# Nanobody design against a Hanamia caeni nucleotidyltransferase domain protein

The target is a polymerase beta nucleotidyltransferase domain-containing protein from Hanamia caeni, possibly just one domain of it. The binder is a 119-residue nanobody (VHH).

Target sequence: MKLVAIKMLPSTDHIISIIKKEQPYLESRYFIKHLDLYGSFAKQQQHSKSDVDLLYTTFPNGTMTLARLKSFENYLSQLLSIEKIELVNKQSVNPVIAKNLENYAISIF

Starting nanobody: QVQLVESGGGLVQAGGSLRLSCGASGTSISFYPMGWYRQASGKQRELVASILDDGSTAYADSVKGRFTISRDNAKNTVYLQMNSLKPEDTAVYYCKAIRKVNGRWVEYWGQGTQVTVSS

Structure prediction before any mutation:
């Protein structure tokens, strides 16, 4: 069997598995309560330059600052070896768009 | 074996102060985030304050400006200084540590210390 793989686009399941293992750290460091995957990875339509698109919520007593959000983005980018991570607060999404995302978004935790 | 032991809780009048301590053994408080949580009777446990490995801190909005988290690496102890206490701060306060074990994050909790703020 082969071995050293050609340069690989990570699978959707691989991304979910990696991030799921990080839940205690993401919770403690960034106050993340829930995290969903949406966009091209969730639809199995990703390509080599695709963003990883994530919806998050925070604990009710915590707030996301701009600096913390950037740090969170950078952490995930390094963790997944993906150039672009898009992070959107689930509570900030238009209700019509939110219902559409719920139809195919994948809960990570 | 990781153990966290909280101390410093008690009964205090509104407007008063308390300092909680969380002594850790079996892990270093400087490598991973440490946090204080609280649970009031009948409510879910909530994050109060966190101190990161680089020394930066984060606070719940309800305690910002009144509570200060800090650490003493030599004593392997994390503190929560609680000033201007209000009756709504009444809760059991828990210290949490996380540690990465065999590629997985594991959570450790203390037994808790009661804080009661009388009006």
């Amino acid at each position: 069997m082969k071995l050293v793989a050609i340069k690989m686009l990570p699978s959707t399941d691989h991304i979910i598995s990696i991030i799921k293992k990080e839940q205690p750290y993401l919770e403690s460091r960034y106050f993340i309560k829930h995290l969903d995957l949406y966009g091209s990875f969730a639809k199995q339509q990703q390509h080599s330059k695709s963003d990883v698109d994530l919806l998050y919520t925070t604990f009710p007593n915590g707030t996301m600052t701009l600096a913390r959000l950037k740090s969170f983005e950078n952490y995930l980018s390094q963790l997944l070896s993906i150039e672009k991570i898009e992070l959107v607060n689930k509570q900030s999404v238009n209700p019509v768009i939110a219902k559409n995302l719920e139809n195919y978004a994948i809960s990570i935790f | 074996q990781v153990q966290l032991v909280e101390s410093g809780g008690g009964l205090v009048q509104a407007g008063g102060s308390l300092r909680l301590s969380c002594g850790a053994s079996g892990t270093s408080i400087s490598f991973y985030p440490m946090g204080w949580y609280r649970q009031a009777s009948g409510k879910q446990r909530e994050l109060v304050a966190s101190i990161l490995d680089d020394g930066s801190t984060a606070y719940a909005d309800s305690v910002k400006g009144r509570f200060t988290i800090s650490r003493d690496n030599a004593k392997n102890t994390v503190y929560l200084q609680m000033n201007s206490l209000k009756p709504e701060d009444t809760a059991v306060y828990y210290c949490k540590a996380i540690r990465k074990v065999n590629g997985r994050w594991v959570e450790y909790w203390g037994q808790g210390t009661q804080v009661t703020v009388s009006s």

Numbering is sequential along each chain, without an antibody scheme. The site centres on a helical stretch of the target, Glu22 to Arg29, together with the loop residues Phe31 and Asn61. The starting nanobody meets the helix mainly through CDR1 and CDR3, and the loops through CDR2 and its framework.

All structures and outcomes are computed, with each verdict coming from a predicted interface rather than an experiment. Each trial modifies the parent sequence, the best design so far, and is compared with it.

## 1. Leu52Ala and Ile98Tyr

Together, Leu52Ala in CDR2 and Ile98Tyr in CDR3 rank worse. In the parent, Leu52 rests against the target's Arg29, and Ile98 against its Pro24 and Tyr25. The variant has no reliable pose. Alanine may leave a gap or tyrosine may crowd the helix, but their effects cannot be separated.

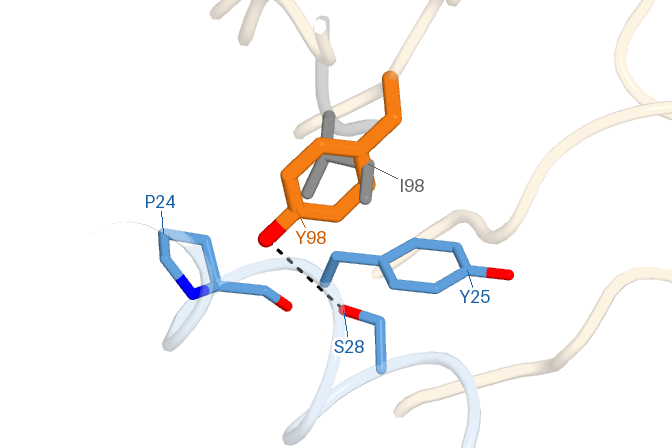
Ile98Tyr near target Pro24, Tyr25 and Ser28, with the old side chain gray, the new one orange and target residues blue. These views use one predicted model apiece and draw its polar contacts as dashes; the text goes by what most predictions agree on, which may be fewer bonds.

## 2. Leu52Glu

Leu52Glu alone is predicted to bind far worse. Glutamate could in principle pair with the target's Arg29, yet no dependable complex emerges. Leucine's nonpolar contact with that arginine seems more useful than an opposite charge.

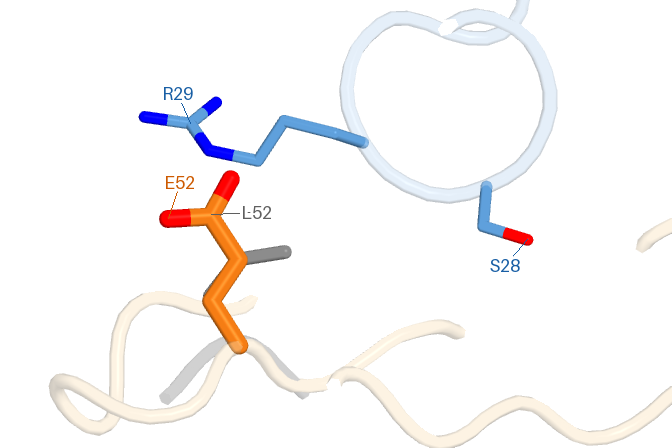
Leu52Glu, overlaid on the parent's pose, with target Ser28 and Arg29.

## 3. Glu107Tyr

Predicted affinity decreases with Glu107Tyr in CDR3. The parent's glutamate touches the target's Pro24 and lies near the similarly charged Glu27. Removing that repulsion looks attractive, but the pose becomes uncertain, and the contacts do not explain why.

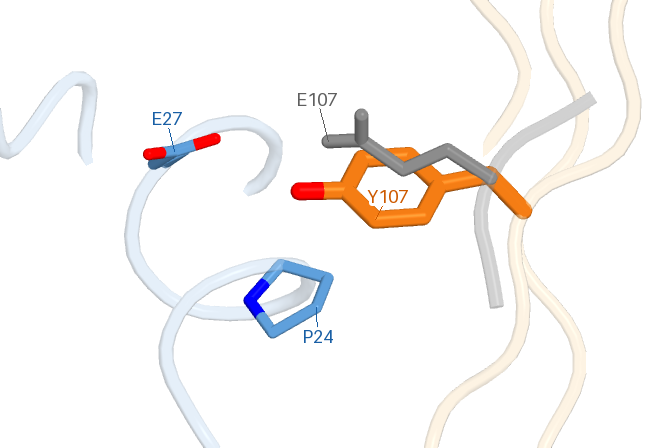
Glu107Tyr beside target Pro24 and Glu27.

## 4. Ser50Leu and Glu107Asp

Ser50Leu in CDR2, combined with Glu107Asp, gives a large predicted loss. Ser50 hydrogen-bonds to the backbone of the target's Ser28 and touches Phe31, whereas the variant cannot be placed with confidence. Leucine may be too bulky here, though the shorter acid at 107 could also contribute.

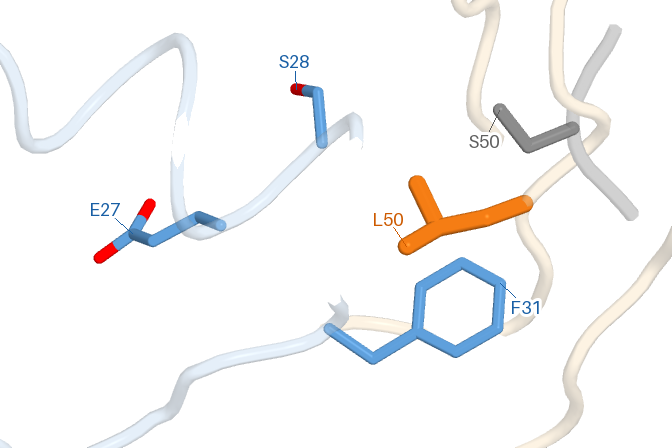
Ser50Leu with target Glu27, Ser28 and Phe31.

## 5. Lys96Met

Lys96Met in CDR3 ranks far worse. The lysine forms a salt bridge with the target's Glu27 and a hydrogen bond with Ser28. Methionine has a similar reach but lacks the charged amino group, which probably explains why the model no longer settles on a pose.

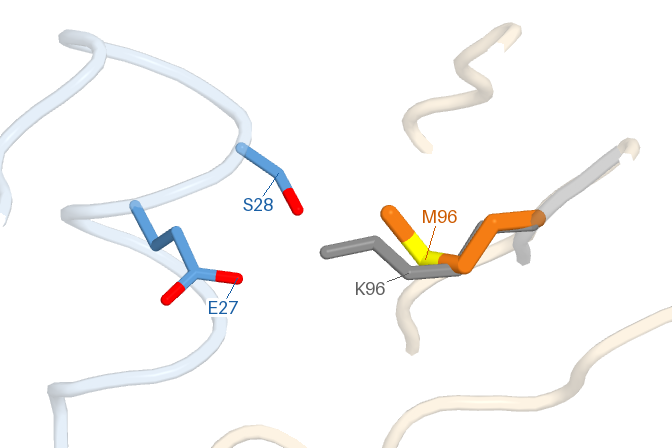
Lys96Met, overlaid on the parent's pose, with target Glu27 and Ser28.

## 6. Pro33Arg

With Pro33Arg in CDR1, predicted affinity decreases sharply. Proline lies against the target's Tyr25, and its replacement leaves the binding mode unresolved. A long, positive side chain may fit poorly beside a helix that already carries Arg29.

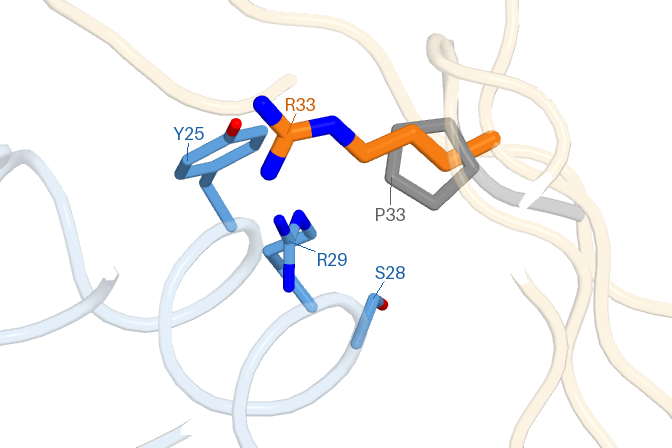
Pro33Arg, overlaid on the parent's pose, with target Tyr25, Ser28 and Arg29.

## 7. Lys100Leu and Trp105His

The CDR3 changes Lys100Leu and Trp105His rank better, and both enter the parent sequence. Lys100 only grazes the target's Glu22, and Leu100 has no consistent partner. Trp105 hydrogen-bonds to Glu22 and covers Glu22, Pro24 and Tyr25, while the smaller histidine sits against Tyr25 and Tyr75.

In CDR2, Ser50 now packs against the target's Ser28, Ser56 hydrogen-bonds to Arg68, and Thr57 makes a backbone hydrogen bond with Asn61. These distant gains suggest that the nanobody seats itself differently. Neither change can be credited alone.

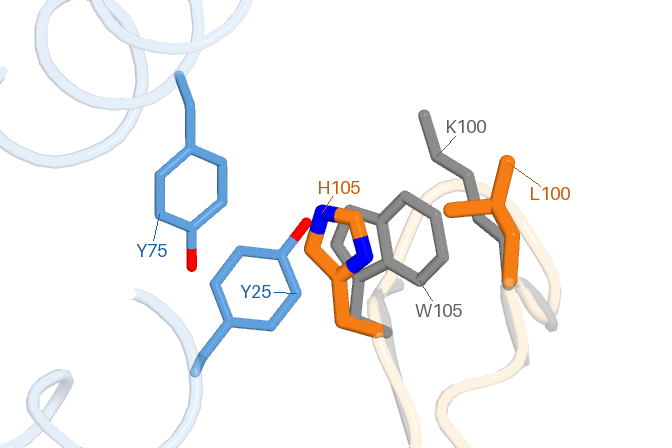
Trp105His and Lys100Leu with target Tyr25 and Tyr75, the old binder overlaid on the new pose.

## 8. Leu52Gln and Thr57His

Leu52Gln with Thr57His, both in CDR2, is predicted to bind worse. Leu52 by now touches the target's Arg29, Phe31 and Arg68. Glutamine adds hydrogen bonds to Arg29 and the Ser28 backbone but loses Arg68. Histidine gives up threonine's hydrogen bonds with Asn61 and merely brushes Phe31, Asn61 and Gly62. The new bonds apparently fail to cover these losses, though either change could be responsible.

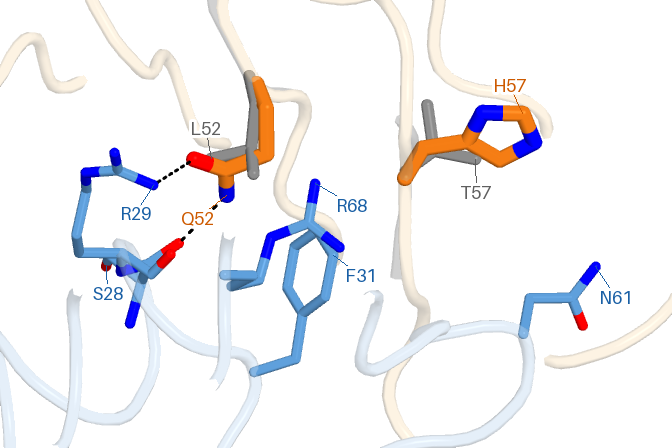
Leu52Gln and Thr57His among target Ser28, Arg29, Phe31, Asn61 and Arg68.

## 9. Ser50Gly

Ser50Gly brings a large predicted gain and is carried forward. Glycine gives up serine's hydrogen bond and packing at the target's Ser28, keeping only a faint contact with Phe31. Framework Tyr37 trades its hydrogen bond to the target's Pro24 backbone for bonds to Glu27 and Ser28, while the nanobody's Ser56 leaves Phe31.

Removing the side chain plausibly lets the helix settle more comfortably against the nanobody. That also fits the loss seen when leucine occupies this position in trial 4.

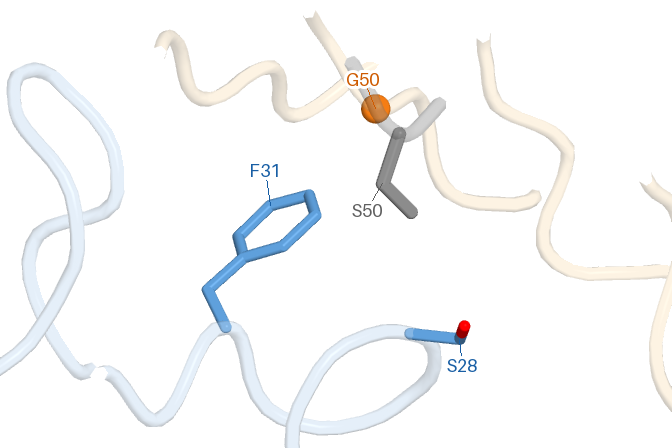
Ser50Gly beside target Ser28 and Phe31.

## 10. Ser56Arg

Ser56Arg in CDR2 ranks far worse. Serine hydrogen-bonds to the target's Arg68, whereas arginine touches Thr65 and brings its own positive charge close to Arg68. Elsewhere, the nanobody's Ile98 gains contact with Arg29 and its Tyr59 loses Asn61. Exchanging a hydrogen bond for repulsion is the likely cost.

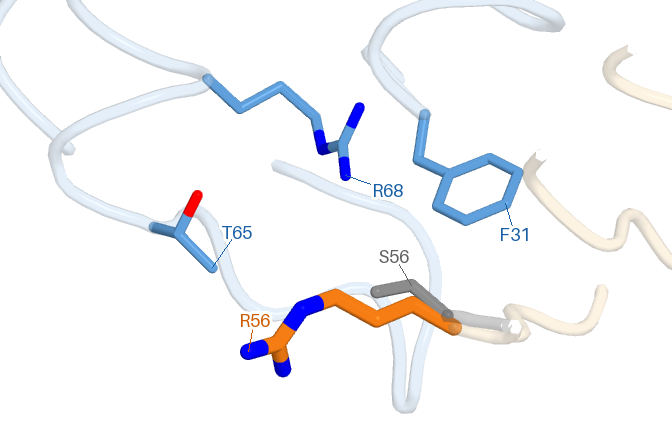
Ser56Arg with target Phe31, Thr65 and Arg68.

## 11. Ala58Ile

Predicted affinity decreases steeply with Ala58Ile in CDR2. Alanine's methyl group rests on the target's Phe31, and isoleucine yields no trustworthy pose. There is probably too little room for a larger group, even a hydrophobic one.

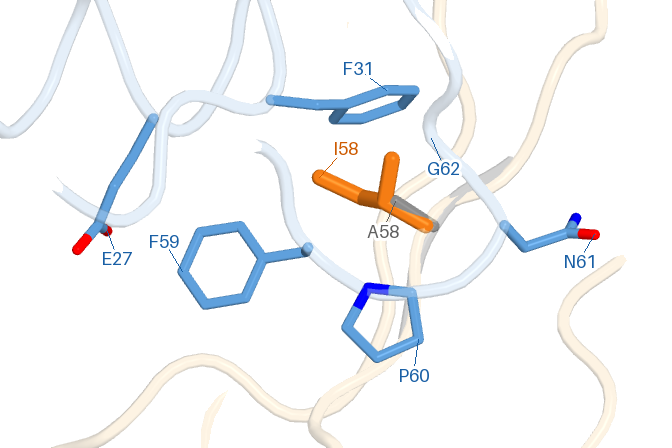
Ala58Ile, overlaid on the parent's pose, with target Phe31 and the Phe59 to Gly62 loop.

## 12. Lys96Ser

Lys96Ser is a predicted loss. In this parent, lysine hydrogen-bonds to the target's Ser28, while serine makes no lasting contact. The nanobody's Tyr37 shifts from Ser28 to the Pro24 backbone, and Ile98 picks up Pro24. Its Asp54 loses a salt bridge with Arg68, and Tyr59 leaves Asn61. Taken with the methionine result, this suggests that position 96 needs both reach and a polar tip.

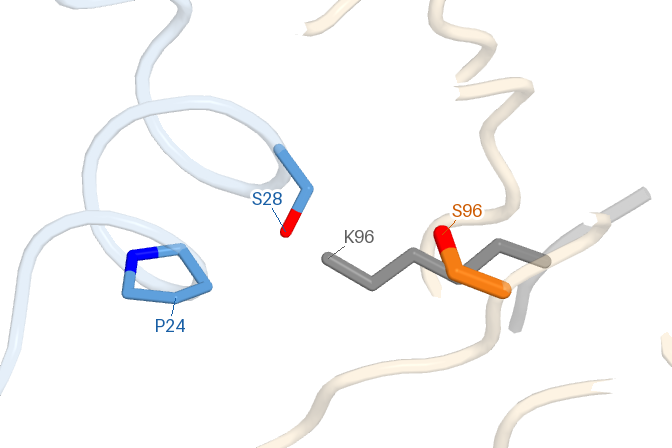
Lys96Ser near target Pro24 and Ser28.

## 13. His105Tyr

His105Tyr is predicted to bind better and joins the parent sequence. In the parent's model, histidine hydrogen-bonds to the target's Glu22 and Tyr75 and touches Glu22 and Tyr25. Tyrosine instead bonds to the Lys21 backbone and spreads over Glu22, Pro24 and Tyr25. This fit against the helix appears to outweigh the lost bonds, including the salt bridge from the nanobody's Asp54 to Arg68.

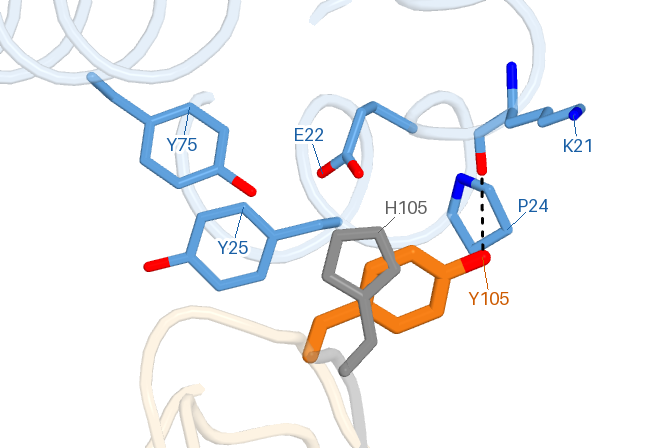
His105Tyr with target Lys21, Glu22, Pro24, Tyr25 and Tyr75.

## 14. Ala58Phe

Ala58Phe ranks far worse. An aromatic ring might stack on the target's Phe31, which alanine touches, but no convincing complex forms in the prediction. As with isoleucine, lack of space is the simplest reading.

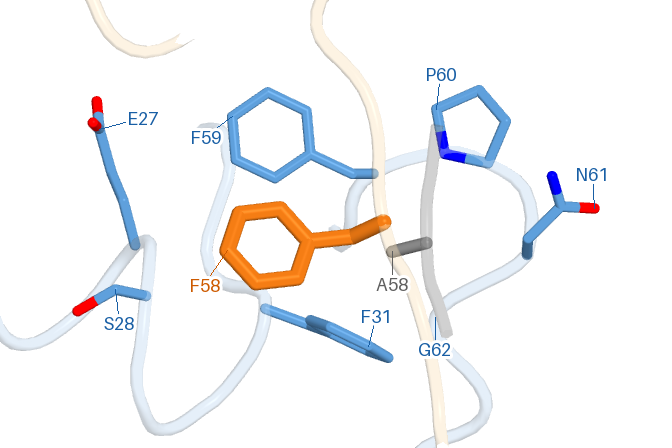
Ala58Phe with target Glu27, Ser28, Phe31 and the Phe59 to Gly62 loop.

## 15. Ile98Leu

With Ile98Leu, predicted affinity decreases. Both isomers lie against the target's Tyr25 and Ser28, and the nanobody's Asp54 even regains its salt bridge with Arg68. The contacts do not account for the loss, although isoleucine's branching may suit this surface better.

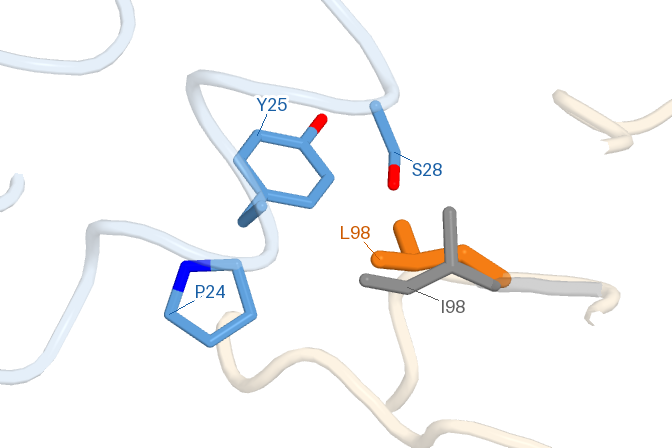
Ile98Leu beside target Pro24, Tyr25 and Ser28.

## 16. Ile51Arg and Tyr105Phe

Ile51Arg in CDR2, paired with Tyr105Phe, is predicted to bind far worse. Ile51 hardly contacts the target's Phe31, while Tyr105 covers the helix and bonds to the Lys21 backbone. The variant's placement is uncertain. Phenylalanine lacks the hydroxyl for that bond, and arginine may disturb CDR2, so the cause remains open.

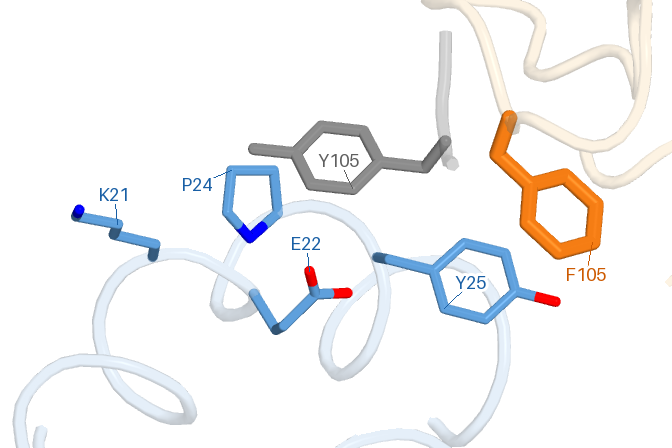
Tyr105Phe, overlaid on the parent's pose, with target Lys21, Glu22, Pro24 and Tyr25.

## The best design

The design from trial 13 is the best overall. It differs from the start by Ser50Gly, Lys100Leu and Trp105Tyr, ranks far better, and has a confidently predicted interface.

Final nanobody: QVQLVESGGGLVQAGGSLRLSCGASGTSISFYPMGWYRQASGKQRELVAGILDDGSTAYADSVKGRFTISRDNAKNTVYLQMNSLKPEDTAVYYCKAIRLVNGRYVEYWGQGTQVTVSS

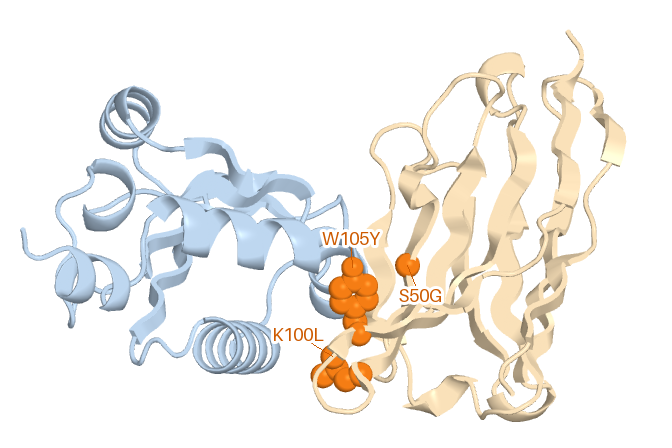
The final complex, with the target pale blue, the nanobody pale orange and side chains that differ from the start as orange spheres.

## What the target wants from a binder

Along the target's helix, the predictions favor Tyr105, whose ring covers Pro24 and Tyr25 and which hydrogen-bonds to the Lys21 backbone. Nonpolar Ile98 and Leu100 also meet Tyr25, though Leu100 is never tested alone. Compact Pro33 lies against Ser28 and Arg29, while Lys96 and Tyr37 supply hydrogen-bonding groups to Ser28.

Near the target's Phe31, the predictions favor glycine at 50, alanine at 58 and hydrophobic leucine at 52. Small, polar Ser56 and Thr57 bond to the target's Arg68 and Asn61, respectively. The nanobody's Tyr59 holds the Pro60 backbone, and its Asp61 pairs with Lys33.

The predictions argue against bulk at 58 and probably 50, arginine at 33 or 56, and glutamate at 52. They also disfavor removing Lys96, putting tyrosine at 107, and even replacing Ile98 with leucine.